Walking an antibody Fv across a helical face of a bacterial YCII-related protein

The starting design is an antibody Fv, a heavy and a light variable domain, modelled against a YCII-related domain-containing protein from bacteria. Every structure and every binding outcome described here is computed, not measured; the effects are plausible, but they remain predictions. Residues are numbered sequentially along each chain as shown, not by an antibody numbering scheme.

Target sequence: MYLFLVNYKKPLEEVEKNLEAHRAYLDKYYSLKKFIFSGRRNPRTGGCILCNASNEAEVKAIIKEDPFYFKGIADYEILDISLTKYAAGFEKFL
Starting design: VH: QVQLQQSGAELVKPGASVKISCKASGYDFLEVYFNWVKQRPGKGLEWIGQIKPLYDYVNYNGKFKGKATLTADKSSSTAYMQFSSLTSEDSAVYFCARDPLEIPLTFAYWGQGTTLTVSS VL: DIQMTQTTSSLSASLGDRVSISCRASQDVDNLLNWYQQKPDGTVKLLIHYANQLSSGVPSRFSGSGFGTDYSLTITNLEQEDIATYFCQQTEDIPFTFGAGTKLEIK

Predicted starting complex, target first:
Amino acid sequence: MYLFLVNYKKPLEEVEKNLEAHRAYLDKYYSLKKFIFSGRRNPRTGGCILCNASNEAEVKAIIKEDPFYFKGIADYEILDISLTKYAAGFEKFL
Amino acid sequence: QVQLQQSGAELVKPGASVKISCKASGYDFLEVYFNWVKQRPGKGLEWIGQIKPLYDYVNYNGKFKGKATLTADKSSSTAYMQFSSLTSEDSAVYFCARDPLEIPLTFAYWGQGTTLTVSS
Amino acid sequence: DIQMTQTTSSLSASLGDRVSISCRASQDVDNLLNWYQQKPDGTVKLLIHYANQLSSGVPSRFSGSGFGTDYSLTITNLEQEDIATYFCQQTEDIPFTFGAGTKLEIK
Repeated sequence: MYLFLVNYKKPLEEVEKNLEAHRAYLDKYYSLKKFIFSGRRNPRTGGCILCNASNEAEVKAIIKEDPFYFKGIADYEILDISLTKYAAGFEKFL
Repeated sequence: QVQLQQSGAELVKPGASVKISCKASGYDFLEVYFNWVKQRPGKGLEWIGQIKPLYDYVNYNGKFKGKATLTADKSSSTAYMQFSSLTSEDSAVYFCARDPLEIPLTFAYWGQGTTLTVSS
Repeated sequence: DIQMTQTTSSLSASLGDRVSISCRASQDVDNLLNWYQQKPDGTVKLLIHYANQLSSGVPSRFSGSGFGTDYSLTITNLEQEDIATYFCQQTEDIPFTFGAGTKLEIK
């Protein structure tokens, strides 16, 4: 299980210009059941994405498709997480 | 199930332009990158660039920027590569290739290749 | 640009042999490395993706290994149909560069 911290490198004006393309990228990986959730951080310095992927190379390949990544709008930090506890019903995402 | 059908061989004169097509099957045309690859006789494979039809976003190998133009027609599920100002150095086989939807950056589907001959 | 080096341009082996083809990148490619087979008729097939993942429909006698800058393709129990040229490719950064290829022949 991988948690992405999406950290903006450009002003929010540039982020907003590319939000539609970024959301289409998210929708692709939701439909492929790779992304479980995404959200904006507060204060709005970036976002996060929870990804269920098999290995780090796959994860890096998925990240490179994000318009925020390849246009240099954001950097990604990747946290490889081994789940130890979760709420009932979460297992449908595993 | 995914198939890429390229246009036929081309014989052209120096200075001409040519447009090579790559028709894709399936309903995921918009959501994947289409890549173009050059192979000269006795030479290796050389990546030209890629296009994602959903945004019409294009990345070029710097060696081909200004030489090749990548486009896509969403209504016909066809990717195109146009060359301008052709020289004998452009004589090669040209492949289109794409990823599987779920496994990016892996050229799993290849067209049959299009032979381009530039001859005076 | 990331340079991909396959130092062996041709390789000759016998049926049933085990062969390994090396590929070195000029910098770390984070296992974003693919292996392709090009048959004599020019058709290209993906064998291995993400350095060590066997691609769909590829026989298990093919395998990939390595990390960082050093990668290999291994073919065990060599068969006649394995006569081809083998290319590595990195997809860590554009331009996506290929090795020069290693031609495999059966003696």

The antibody sits on a helical surface of the target that mixes small apolar residues with many charges. The heavy chain covers one side. Its Tyr55 and Tyr57 lie against target Ala21 and against Phe70 and Lys71, its Leu101 reaches target Lys28 and Leu32, and its Pro104 and Leu105 cover target Ala61 and its neighbours. Heavy Lys52 pairs with target Glu65 but also lies near target Lys28, a like charge. The light chain takes the other side: Tyr50 rests on target Ala57, Glu58 and Ala61, Leu32 on Ala57 and Lys64, while Asp30 and Glu92 form salt bridges with target Lys60 and Lys64.

The first mutant changes heavy tyrosine 57 to leucine and heavy leucine 101 to isoleucine. It shows a large predicted loss, so the starting design remains the parent sequence. Tyr57 had lain on target Phe70 and Lys71; Leu57 makes only faint contact with Phe70 and none with Lys71. Ile101 keeps Lys28 but gives up Leu32 and a backbone hydrogen bond to Lys28. Losing the aromatic ring beside Phe70 probably costs something, though the pair cannot be separated here.

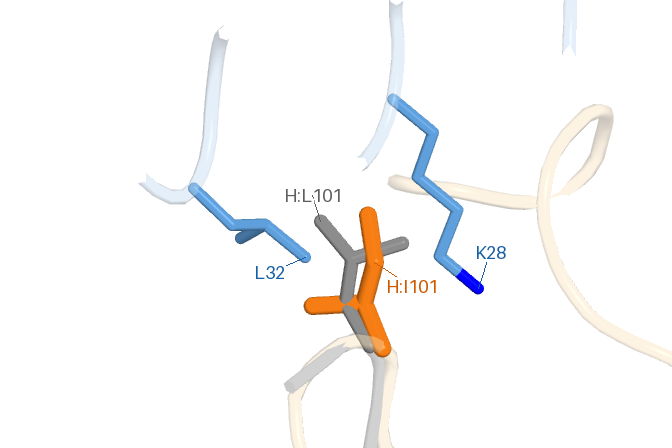
Heavy leucine 101 to isoleucine near target Lys28 and Leu32, with the old side chain in gray, the new one in orange and the target's residues in blue. Dashes in these pictures mark polar contacts in a single prediction; the text counts only contacts that most of the models share.

Next come heavy tyrosine 33 to alanine and light tyrosine 50 to arginine. Predicted affinity decreases, and the parent sequence stands. Heavy Tyr33 had only grazed target Phe70, and Ala33 touches nothing steadily. Light Arg50 stays on target Ala57 and Glu58 but leaves Ala61, and the heavy Lys52 salt bridge with target Glu65 disappears. A charged chain is likely a poorer match than tyrosine for the alanines here.

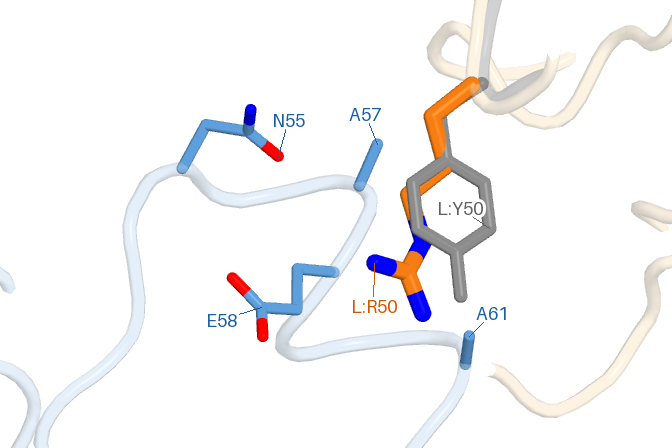
Light tyrosine 50 to arginine beside target Asn55, Ala57, Glu58 and Ala61.

Another mutant carries heavy leucine 105 to asparagine and light leucine 32 to proline. Together they are predicted to destabilize the complex strongly, and they are dropped. In the parent, heavy Leu105 covers target Ala61 and Lys64, and light Leu32 covers Ala57 and Lys64. The model no longer settles on a trustworthy arrangement, so the new contacts cannot be read. Polar asparagine is a plausible misfit against Ala61, but either mutation could be responsible.

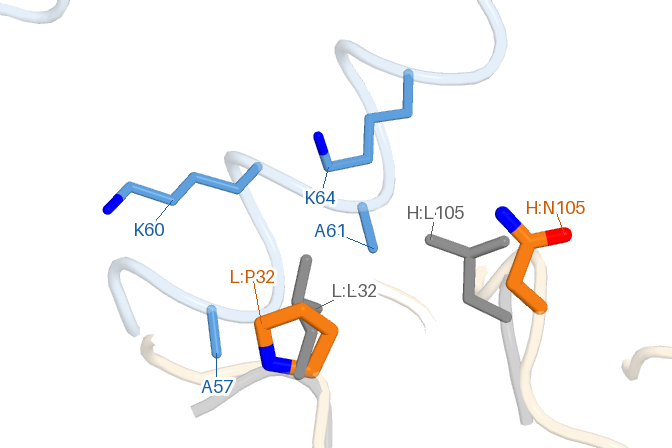
Light leucine 32 to proline and heavy leucine 105 to asparagine, with the mutant laid onto the earlier design's pose near target Ala57, Lys60, Ala61 and Lys64.

Light tyrosine 50 to tryptophan is then tried with light threonine 91 to phenylalanine. This mutant is expected to be a weaker binder, and the parent is kept. Trp50 still lies on target Ala57, Glu58 and Ala61, and residue 91 only brushes target Lys64 before and after. The listed contacts do not explain the loss; crowding by two larger side chains is one possibility.

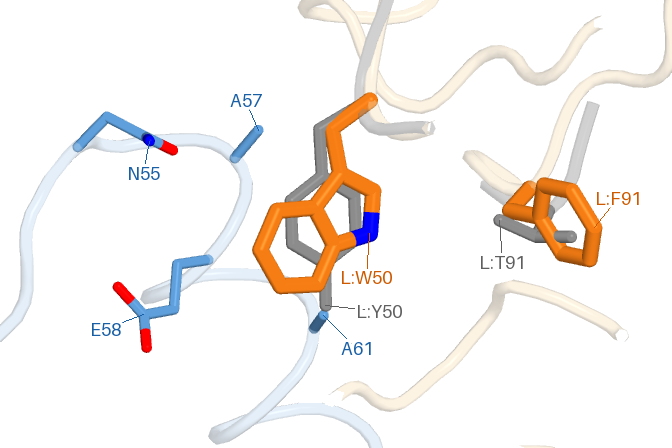
Light tyrosine 50 to tryptophan and light threonine 91 to phenylalanine, with target Asn55, Ala57, Glu58 and Ala61.

Heavy leucine 101 to isoleucine returns, now with light isoleucine 94 to leucine. Computed binding goes up, and this mutant becomes the parent sequence. Ile101 keeps its place on target Lys28 and Leu32 but loses the backbone hydrogen bond to Lys28, while light residue 94 has no steady target contact in either form. Nothing gained at the interface accounts for the improvement. It does suggest that isoleucine 101 was not, by itself, the main problem in the first mutant.

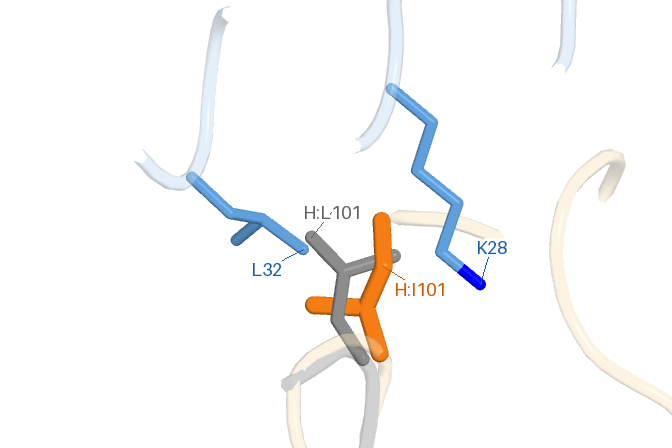
Heavy leucine 101 to isoleucine, shown with target Lys28 and Leu32.

From this new parent, heavy tyrosine 57 goes to phenylalanine and heavy isoleucine 101 to valine. The result is a large predicted loss, and neither mutation is carried forward. Tyr57 had covered target Pro67, Phe70 and Lys71, and Ile101 had covered Lys28 and Leu32; no reliable pose replaces them. Phenylalanine keeps the ring but lacks the hydroxyl, and valine is smaller than isoleucine, so either change could contribute.

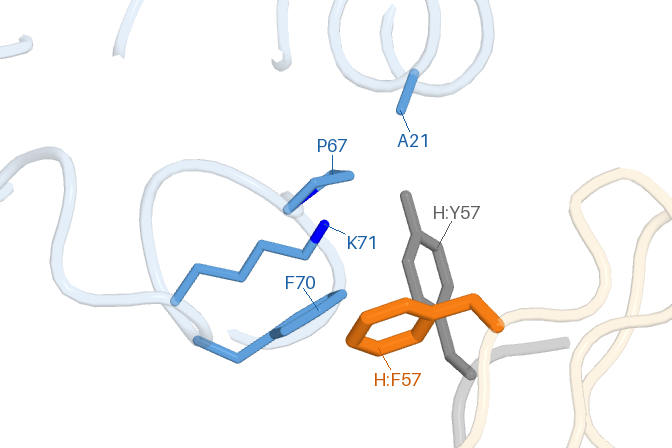
Heavy tyrosine 57 to phenylalanine, with target Ala21, Pro67, Phe70 and Lys71.

The following mutant combines heavy tyrosine 55 to arginine with light aspartate 30 to tryptophan. It is expected to be a much weaker binder, and the parent sequence is unchanged. Heavy Tyr55 had rested on target Ala21, and light Asp30 had held a salt bridge with target Lys60. The predicted pose is too uncertain to show what takes their place. Tryptophan cannot supply the negative charge that Lys60 had been paired with, which is a likely part of the cost.

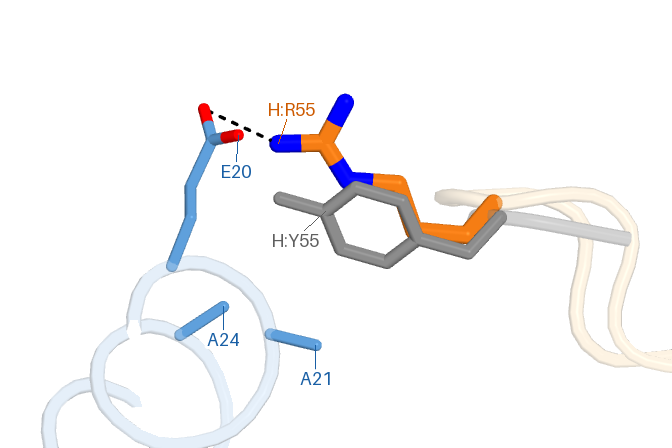
Heavy tyrosine 55 to arginine near target Glu20, Ala21 and Ala24.

Light tyrosine 50 to isoleucine and light glutamate 92 to arginine are made together. Predicted affinity falls steeply, so both are discarded. Tyr50 had covered target Ala57, Glu58 and Ala61, while Glu92 had bridged to target Lys64 and hydrogen-bonded to it through its backbone. The model gives no dependable placement for the mutant. Arginine puts a positive charge where a lysine had a negative partner, a probable source of repulsion.

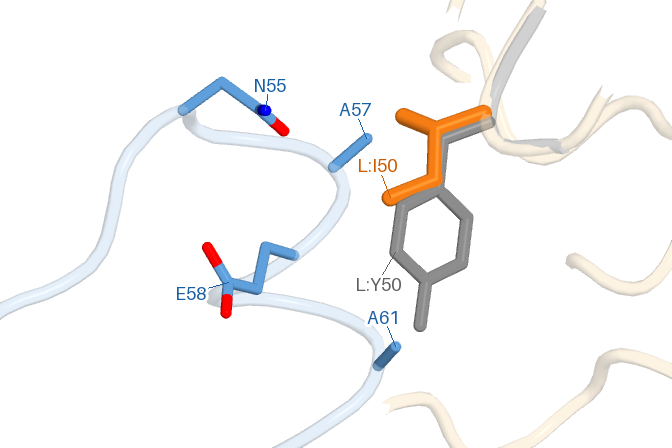
Light tyrosine 50 to isoleucine, with the mutant laid onto the earlier design's pose near target Asn55, Ala57, Glu58 and Ala61.

A fourfold mutant takes heavy tyrosine 57 to lysine, heavy isoleucine 101 to threonine, heavy leucine 105 to isoleucine and light tyrosine 50 to serine. It is predicted to destabilize the complex severely, and the parent stays in place. These positions had covered target Phe70 and Lys71, Lys28 and Leu32, Ala61 and Lys64, and Ala57 and Glu58, respectively. With no trustworthy pose and four changes, blame cannot be divided, but lysine 57 would bring a positive charge towards target Lys71.

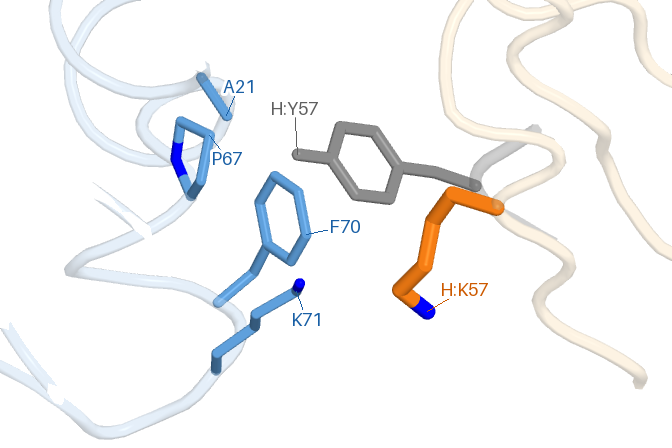
Heavy tyrosine 57 to lysine, with the mutant laid onto the earlier design's pose near target Ala21, Pro67, Phe70 and Lys71.

Heavy tyrosine 33 to alanine comes back, joined by heavy isoleucine 101 to leucine, which restores the starting residue. The complex is predicted to be stabilized, and this mutant is the new parent sequence. Leu101 stays on target Lys28 and Leu32, and Ala33 has no steady contact. Nearby, heavy Tyr55 now reaches target Pro67 and Phe70, while heavy Lys52 loses both its salt bridge with Glu65 and its like-charge proximity to Lys28. The extra aromatic contact may outweigh the lost salt bridge.

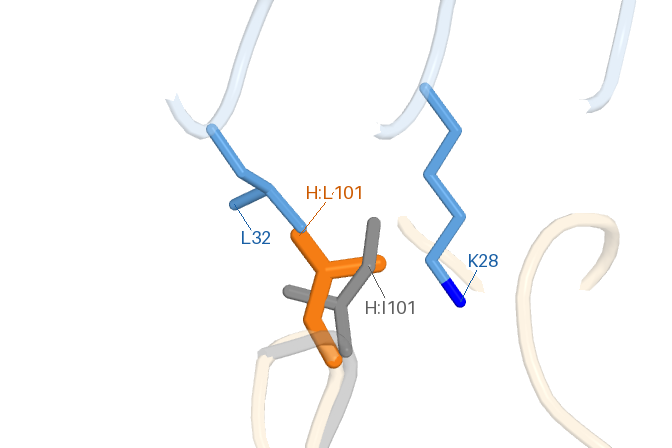
Heavy isoleucine 101 to leucine, with target Lys28 and Leu32.

Heavy lysine 52 to methionine is paired with light threonine 91 to valine. The mutant shows a predicted gain and is carried forward. Lys52 had been lying on target Phe70, and Met52 does the same; light residue 91 merely grazes target Lys64 in both versions. An uncharged, flexible side chain probably suits Phe70 better than a lysine with no remaining salt bridge, although the light-chain change may also contribute.

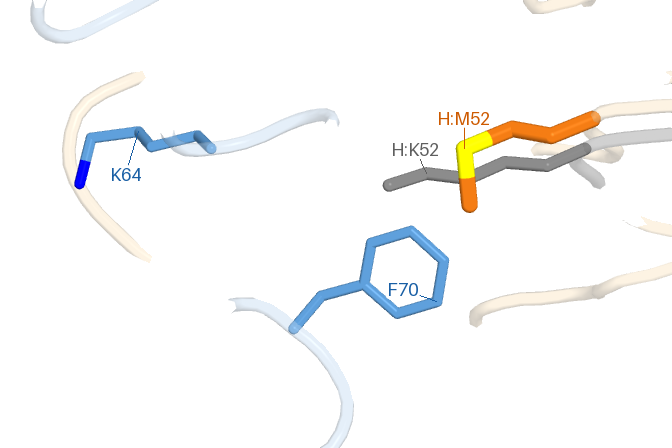
Heavy lysine 52 to methionine, with target Lys64 and Phe70.

Heavy aspartate 28 to glycine and light serine 55 to histidine leave computed binding essentially level, and the parent sequence is retained. Neither position touches the target steadily before or after. Heavy Leu54 does lose target Lys28, and heavy Tyr55 loses its contact and hydrogen bond with target Glu65. That these losses carry no visible penalty suggests they are not decisive individually.

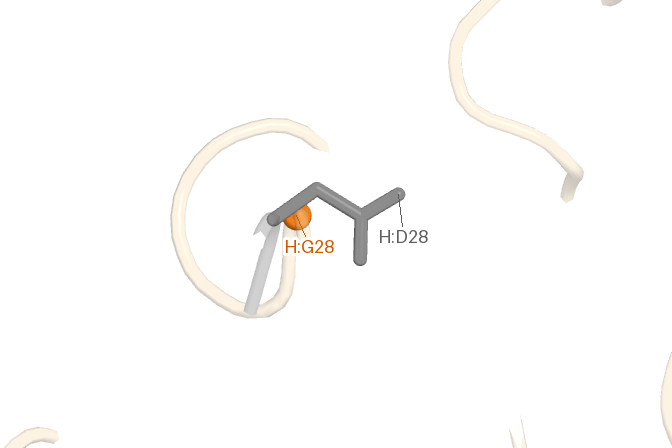
Heavy aspartate 28 to glycine, at a site with no target residue close enough to be drawn.

Four mutations arrive together: heavy glutamate 31 to leucine, heavy proline 100 to alanine, heavy isoleucine 103 to threonine and light asparagine 31 to glycine. Computed binding rises, and the combination becomes the parent. Heavy residue 31 keeps its backbone hydrogen bond to target Lys28, heavy 100 and 103 have no steady contact, and light 31 only skims target Ala57. The contacts do not explain the gain, and no single mutation can claim it.

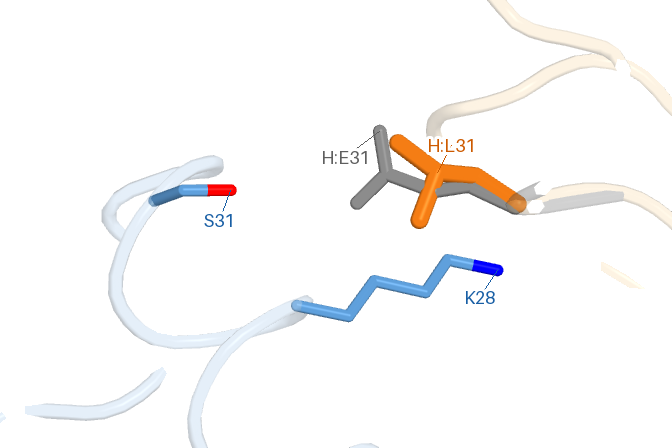
Heavy glutamate 31 to leucine, near target Lys28 and Ser31.

Heavy tyrosine 55 to glutamine is next tested with light glutamate 92 to arginine. Predicted affinity decreases, and both are set aside. Gln55 holds on to target Pro67 and Phe70 but loses Tyr25 and the contact and hydrogen bond with Glu65. Light Arg92 keeps the backbone hydrogen bond to target Lys64 without the salt bridge. Swapping a negative for a positive charge beside that lysine is a likely cost, alongside the lost aromatic ring.

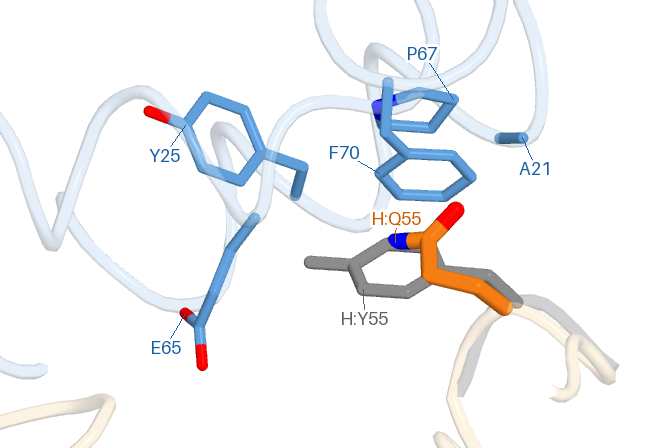
Heavy tyrosine 55 to glutamine, with target Ala21, Tyr25, Glu65, Pro67 and Phe70.

With heavy tyrosine 55 to leucine and heavy leucine 101 to tyrosine, the mutant is expected to be a weaker binder, and the parent holds. Leu55 touches target Ala21, Pro67 and Phe70 but not Tyr25 or Glu65. Tyr101 actually gains Lys28, including a backbone hydrogen bond, while keeping Leu32. More contact at 101 therefore does not rescue the pair; the missing aromatic ring at 55 may matter more.

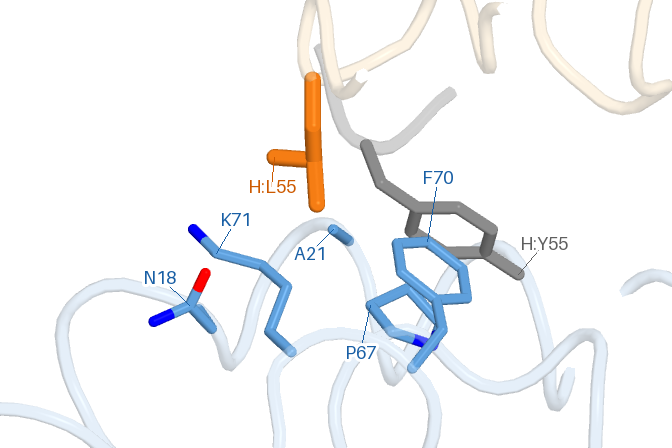
Heavy tyrosine 55 to leucine, with the old binder laid onto the new pose near target Asn18, Ala21, Pro67, Phe70 and Lys71.

Heavy tyrosine 55 to phenylalanine, together with light aspartate 30 to glutamate, makes no appreciable difference to predicted binding, so the parent sequence stays. Phe55 still lies on target Tyr25, Pro67 and Phe70 and adds Ala21, but its hydrogen bond to Glu65 is gone. Light Glu30 preserves the salt bridge with target Lys60. Both mutations conserve the main character of the side chain, ring for ring and acid for acid, which fits the level result.

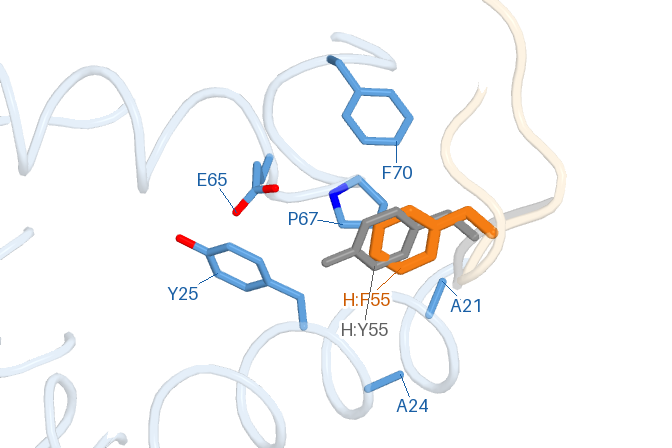
Heavy tyrosine 55 to phenylalanine, with target Ala21, Ala24, Tyr25, Glu65, Pro67 and Phe70.

Heavy methionine 52 to proline and light tyrosine 50 to tryptophan give a large predicted loss, and the parent sequence is not replaced. Pro52 no longer meets target Phe70, and heavy Tyr55 loses Tyr25 and its hydrogen bond to Glu65. Light Trp50 keeps target Ala57, Glu58 and Ala61. The loss of the apolar contact with Phe70 is a reasonable suspect, but tryptophan 50 may share the blame.

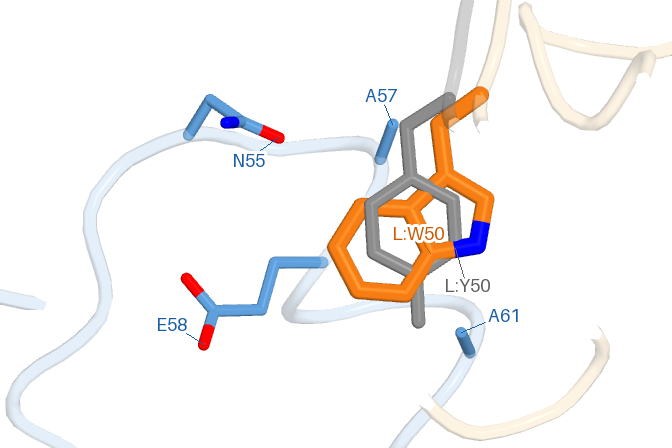
Light tyrosine 50 to tryptophan, with target Asn55, Ala57, Glu58 and Ala61.

The best design overall is therefore the fourfold mutant with heavy leucine 31, which also carries the earlier accepted mutations. Its predicted gain over the starting design is large.

Final design: VH: QVQLQQSGAELVKPGASVKISCKASGYDFLLVAFNWVKQRPGKGLEWIGQIMPLYDYVNYNGKFKGKATLTADKSSSTAYMQFSSLTSEDSAVYFCARDALETPLTFAYWGQGTTLTVSS VL: DIQMTQTTSSLSASLGDRVSISCRASQDVDGLLNWYQQKPDGTVKLLIHYANQLSSGVPSRFSGSGFGTDYSLTITNLEQEDIATYFCQQVEDLPFTFGAGTKLEIK

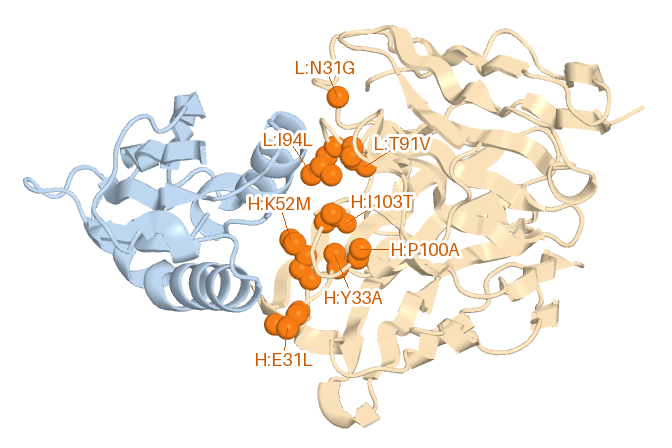
The whole final complex, with the target in pale blue, the binder in pale orange and the side chains that differ from the start as orange spheres.

What this target appears to want is an apolar and aromatic core flanked by acids. On the heavy chain, the predictions favor tyrosine at 57, against target Phe70 and Lys71: leucine, phenylalanine and lysine all appear in mutants with large losses, though never alone. Position 55 favors an aromatic ring by target Pro67 and Phe70; phenylalanine holds level, while arginine, glutamine and leucine accompany losses. Position 52 favors uncharged methionine on Phe70 over lysine, and proline there looks risky. Leucine or isoleucine serves at 101, near target Leu32, whereas valine, threonine and tyrosine appear only in weaker mutants. Leucine at 105, over target Ala61 and Lys64, is best left alone, since both asparagine and isoleucine came with large losses in combined mutants.

On the light chain, tyrosine 50 over target Ala57, Glu58 and Ala61 is the safest choice: arginine, tryptophan, isoleucine and serine all sit in losing combinations, even when tryptophan keeps the same contacts. An acid at 30 suits target Lys60, and glutamate at 92 suits Lys64; arginine at 92 accompanies a loss both times. Leucine 32 should probably not become proline. Away from these anchors, the surface is more forgiving: alanine at heavy 33 is compatible with a gain, as are the changes at heavy 100 and 103 and light 31, 91 and 94, though none has been tested alone. Above all, the predictions advise against placing positive charge by the target's lysines, or trading the central tyrosines for side chains without a ring.